Mutating a helical minibinder against an RNA-binding S4 domain protein

Our starting design was a 70-residue minibinder that laid two helices against an RNA-binding S4 domain protein from Actinomycetaceae, covering the strands and loops near both ends of the target sequence. All structures and binding effects described here were computed, and none was measured.

The target sequence: MIEEFDVRLPIQLGQFVKLAGLTETGGQAREVIQEGWVRVNNEINTHRSAKLADGDVVDVRYPNGPRLMARVCEA

The starting binder: PSYEEILLTILFIMANIVSPIIRKLKAKLKANPGSPEAEEIKAQIAEGKAIRQFLQLLALEAKRRIAEQQ

Predicted complex (target, then binder):
Amino acid sequence: MIEEFDVRLPIQLGQFVKLAGLTETGGQAREVIQEGWVRVNNEINTHRSAKLADGDVVDVRYPNGPRLMARVCEA
Amino acid sequence: PSYEEILLTILFIMANIVSPIIRKLKAKLKANPGSPEAEEIKAQIAEGKAIRQFLQLLALEAKRRIAEQQ
């Protein structure tokens, strides 16, 4: 089951990762995205400023840790 | 029911009932935006979003209550 978050669009990937609690801070959001640990709709995305769309699934896969997922829902 | 059970129920309803209904309505509108039913479909989408927003607020409150137990 994927938790859904109602957000105003457009929202950037880095903003959503922080808002949805997929990392602890915004600084970690930049790092995990740039390191290639984040997928949007199952495709790796390293661009913190990429704009997300309604229905997008963001998936953070930590190498030695959890897999955290959330879905973007247009508010 | 416990706050944990309440939270899981809310998340289930949002993901498996409310959001799929909204997605189907949006797809129907996109396929025929000029249909005679278009204004009613838009109203139904708005109602669904209001319900989902309310459920999201309830989920946040349930999370707060769970954290207080710790």

On the binder's first helix, Leu11 rested against target Met1 and Glu3, Ser19 and Arg23 engaged target Glu4, and Lys26 paired with target Asp54 and Glu74. On the second, Lys49, Arg52 and Lys63 formed salt bridges with target Glu74, Asp6 and Glu3, respectively, and Gln56 lay against target Phe5 and Asp6.

1. The Q56E variant of the binder lost predicted affinity. Gln56 had hydrogen-bonded to the backbone of target Asp6, and the variant could not be placed reliably. Glutamate lacks the amide's hydrogen-bond donor and brings negative charge to an acidic strand, either of which may have hurt.

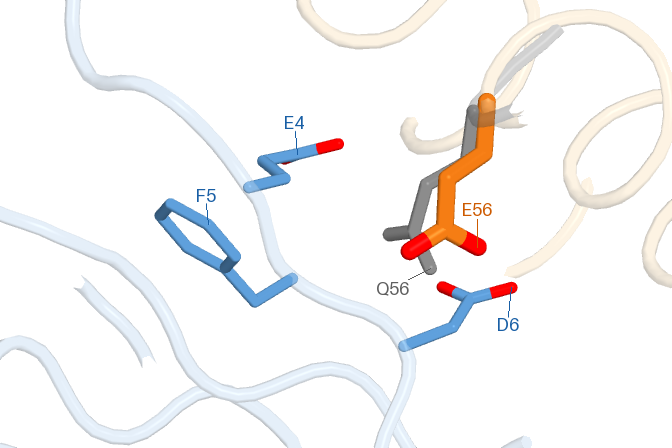
Q56E laid onto the earlier pose, with the old side chain gray, the new one orange, and target Glu4, Phe5 and Asp6 blue. Throughout, dashed lines are the polar contacts of just the one model drawn; the text goes by what most predictions agree on, which may be fewer bonds.

2. Relative to the starting design, L11F+K49L made the predicted interaction weaker. It replaced both the leucine against target Met1 and Glu3 and the lysine that paired with target Glu74 and touched Ala75. No dependable pose emerged, and this candidate alone could not apportion the blame.

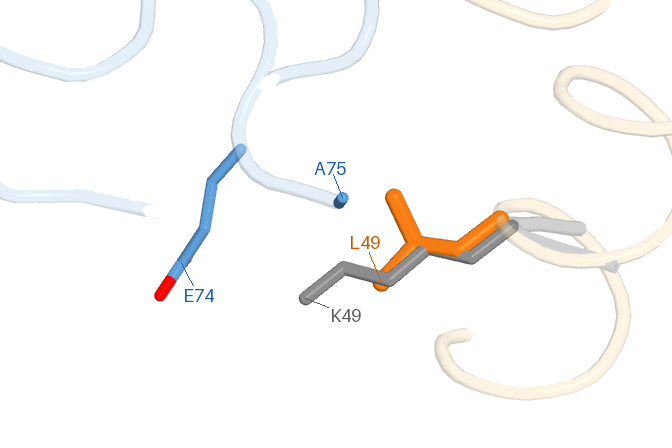
K49L laid onto the earlier pose, beside target Glu74 and Ala75.

3. The L11Y form of the binder was predicted to grip the target less tightly. Its position on the target became uncertain, perhaps because a large, polar-tipped ring did not fit where leucine had met target Met1 and Glu3.

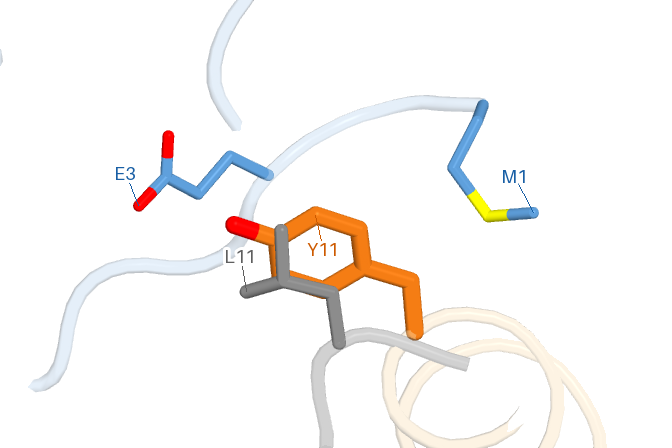
L11Y beside target Met1 and Glu3.

4. Next came R23Q, and computed binding worsened. Arg23 had formed a salt bridge with target Glu4 while sitting near the like charge of target Arg71. Glutamine gave no trustworthy pose, so losing the attraction may have cost more than relieving the repulsion gained.

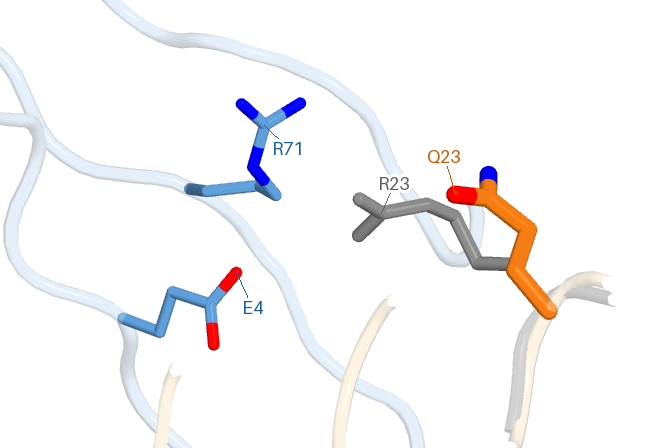
R23Q laid onto the earlier pose, near target Glu4 and Arg71.

5. When introduced into this binder, K26H impaired predicted binding. Lys26 had bridged target Asp54 and Glu74, and the variant found no clear placement. Histidine, shorter and mostly neutral, was probably a poor partner for those carboxylates.

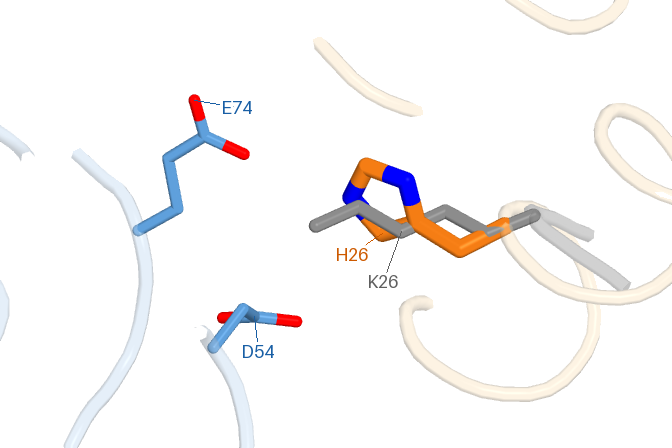
K26H with target Asp54 and Glu74.

6. L11F probably impaired binding, going by the prediction. As with tyrosine, leucine's contacts with target Met1 and Glu3 gave way to an uncertain pose, suggesting that this spot disfavored aromatic rings. The mutation could therefore have sufficed for the second candidate's loss, leaving the effect of K49L unknown.

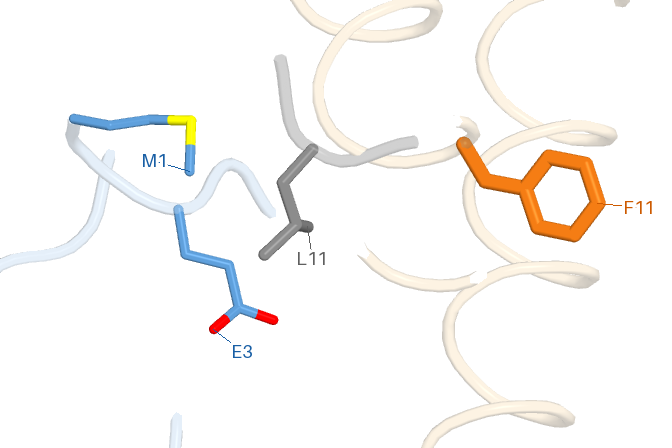
L11F laid onto the earlier pose, beside target Met1 and Glu3.

7. The A15V variant roughly kept its predicted affinity. On the first helix, Ala15 had only grazed target Ile2 and Glu4, whereas valine settled against Met1 and Glu4. The closer contact brought no evident advantage, and alanine stayed.

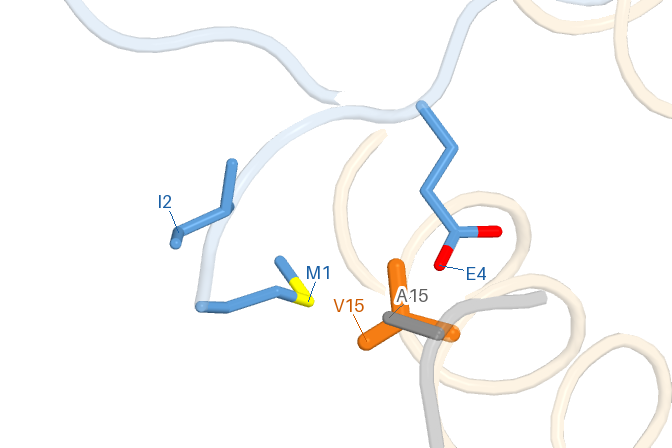
A15V with target Met1, Ile2 and Glu4.

8. Relative to the starting design, L8R+A27E made the modelled interaction neither clearly stronger nor weaker. Both sites lay on the first helix. Arginine, like leucine, merely brushed target Met1, and binder position 27 made no lasting contact in either form. Neither mutation was kept.

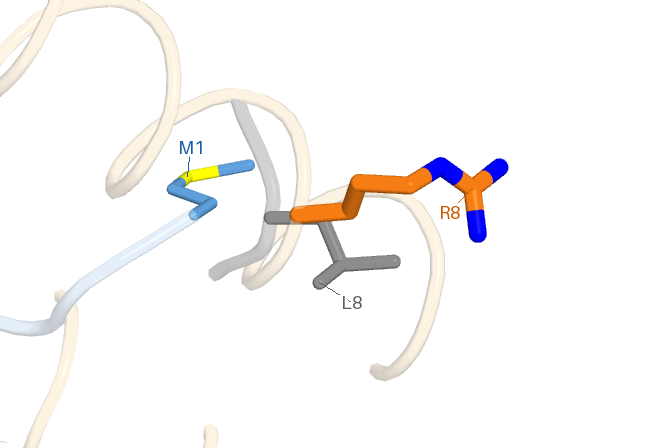
L8R near target Met1.

9. The L8Y form was predicted to grip the target more tightly. Where leucine had scarcely reached target Met1, tyrosine lay against it. Aromatic rings associate well with methionine, which plausibly explained the gain. This candidate became the best design so far.

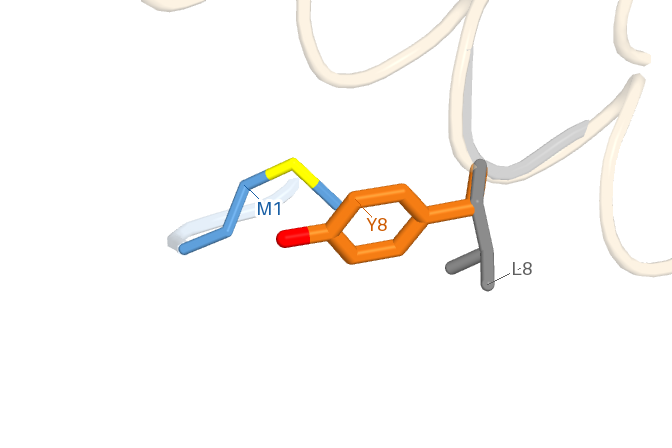
L8Y near target Met1.

10. The next mutation was M14R, and predicted binding worsened sharply. Met14, on the first helix, had made only glancing contact with target Glu4. An arginine might seem suited to that acidic neighbor, but the variant had no reliable pose, and the contacts did not explain the loss.

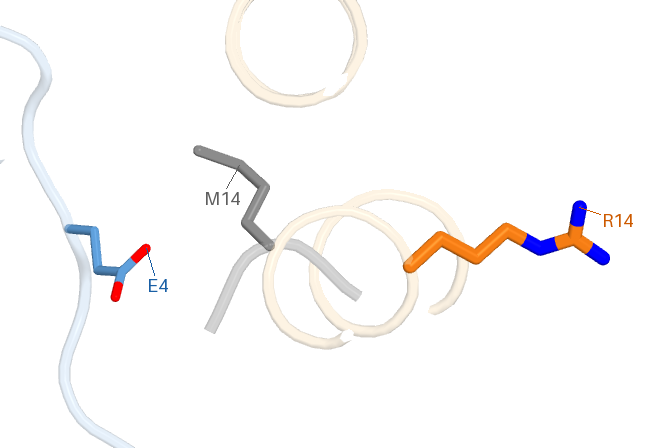
M14R laid onto the earlier pose, near target Glu4.

11. When introduced into the Tyr8 design, M14R+K24E improved predicted binding. Arg14 now lay along target Glu4 and formed salt bridges with Glu4 and Asp6, while binder Arg23 gained a salt bridge to target Asp54 and a hydrogen bond to the Val72 backbone. In exchange, binder Leu11 and Arg52 lost their packing against target Glu3 and Asp6, respectively, and binder Gln56 lost its hydrogen bond. Only K24E distinguished this candidate from the previous one, yet that first-helix position had no steady contact before or after, so its influence was presumably indirect. Both mutations were carried forward.

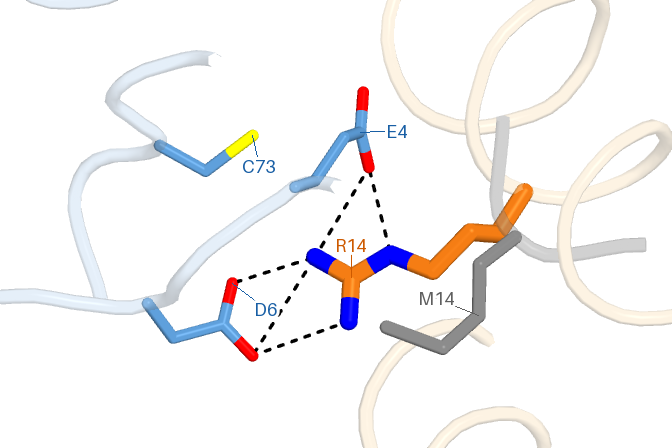
M14R with target Glu4, Asp6 and Cys73.

12. A15S probably impaired binding, and by a large predicted margin. Serine sat against target Glu4 just as alanine had by this stage, but binder Arg14 lost its packing there. The hydroxyl may have disturbed a snug site, although that small change hardly explained so large a loss.

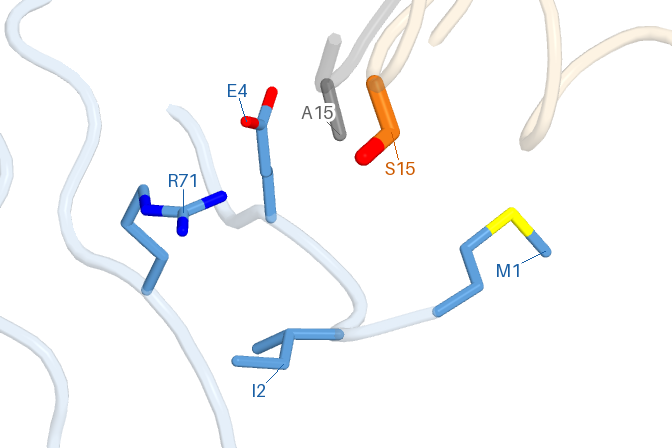
A15S with target Met1, Ile2, Glu4 and Arg71.

13. Relative to the best design so far, Y8L+R23E made the predicted interaction stronger. Leu8 again only skimmed target Met1. Glu23 escaped the repulsion from target Arg71, but gave up arginine's contacts with target Asp54, Gly55 and Val72 and put a like charge near Asp54. Elsewhere, binder Leu11 and Arg52 regained their lost packing, Arg14 traded its packing and salt bridge with target Glu4 for a hydrogen bond to that residue's backbone, and binder Lys26 let go of target Glu74. The interface may have settled better overall, but neither mutation could be credited alone. Both were kept.

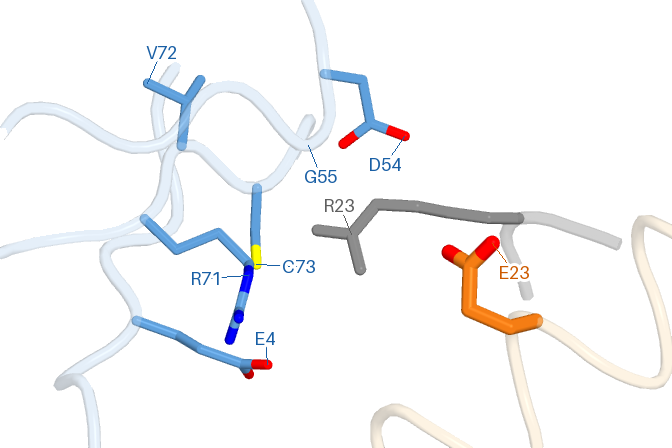
R23E with target Glu4, Asp54, Gly55, Arg71, Val72 and Cys73.

14. The K26S form was predicted to grip the target far less tightly. Lysine's salt bridge with target Asp54 vanished, and serine made no lasting contact. Binder Arg52 also lost its packing against target Asp6. Arg14 recovered its bridge to target Glu4, and binder Glu23 no longer sat near target Asp54, but these changes evidently did not compensate. Together with K26H, this suggested a need for reach and positive charge.

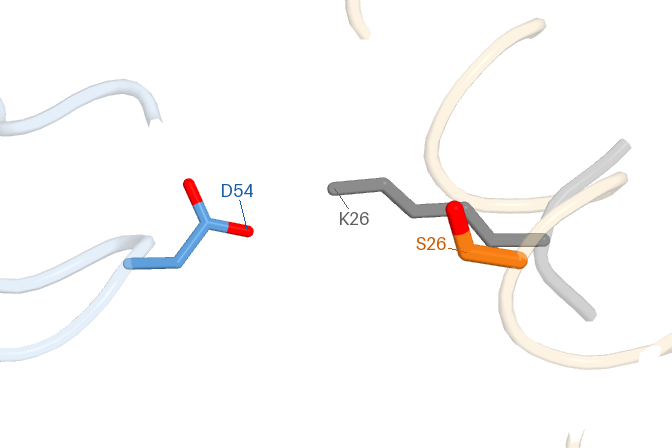
K26S near target Asp54.

15. Then came L11I, and computed binding improved. Isoleucine kept leucine's contacts with target Met1 and Glu3, and binder Lys49 gained a hydrogen bond to the backbone of target Ala75. A differently branched side chain of the same size may have refined a fit that aromatic rings had upset. This candidate became the best design so far.

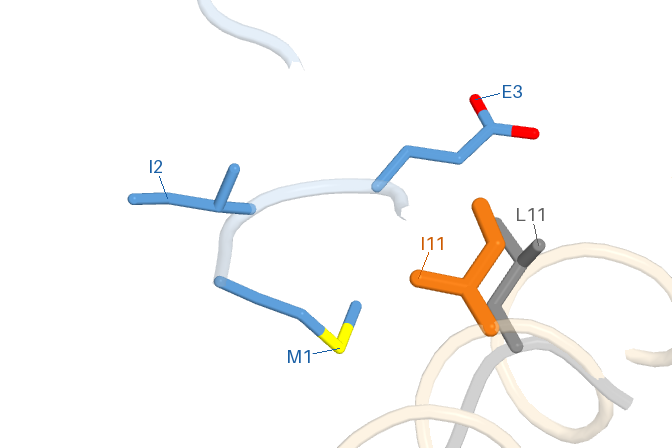
L11I with target Met1, Ile2 and Glu3.

16. When introduced into this binder, Q56I greatly impaired predicted binding. Gln56 had been lying against target Phe5 and Asp6, once more hydrogen-bonded to the Asp6 backbone, and the variant could not be positioned with confidence. Isoleucine's side chain, like glutamate's, cannot donate that bond, a plausible common cause for both losses.

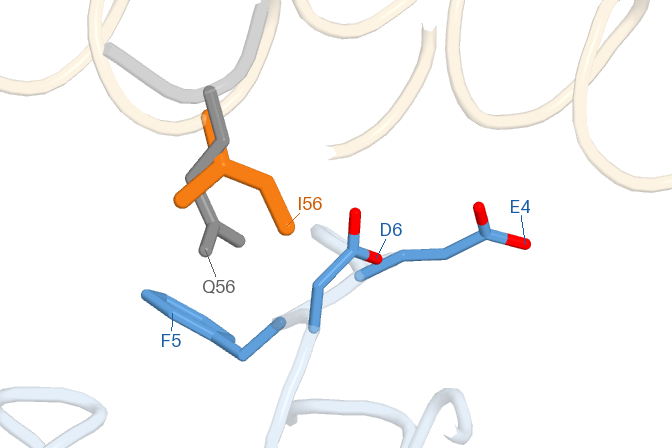
Q56I laid onto the earlier pose, beside target Glu4, Phe5 and Asp6.

The best design overall was the fifteenth candidate, which carried L11I+M14R+R23E+K24E. It was predicted to bind far better than the starting design, and its interface was modelled with confidence.

Its sequence: PSYEEILLTIIFIRANIVSPIIEELKAKLKANPGSPEAEEIKAQIAEGKAIRQFLQLLALEAKRRIAEQQ

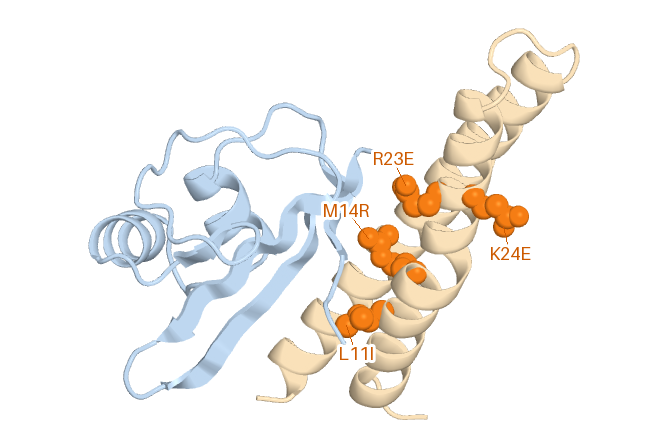
The final complex, with the target pale blue, the binder pale orange, and side chains that differ from the start as orange spheres.

So what did this target want from a binder? At target Met1, the predictions favored a hydrophobic patch, supplied in the end by binder Leu8, Ile11 and Phe12. Position 11 did best with isoleucine and poorly with aromatic rings, whereas tyrosine at position 8 helped once but was not essential. Against target Glu4, binder position 15 accepted alanine or valine but, in a later design, not serine.

Along the target's acidic strands and loops, the predictions favored hydrogen-bond donors and long, positive side chains, most clearly binder Gln56 at the backbone of target Asp6 and binder Lys26 at target Asp54. Every replacement tried at those two positions lowered predicted binding. Binder Ser19, Lys49, Arg52, Lys63 and the backbone of Gln53 completed the polar network, though none was tested alone. Charge matching was not a sufficient guide, however: binder Arg14 was favored only alongside Glu24, and Glu23 arrived in an improved design despite an acidic neighbor. On balance, the predictions favored keeping Lys26 and Gln56, avoiding rings at position 11 and serine at position 15, and judging charge mutations in combination.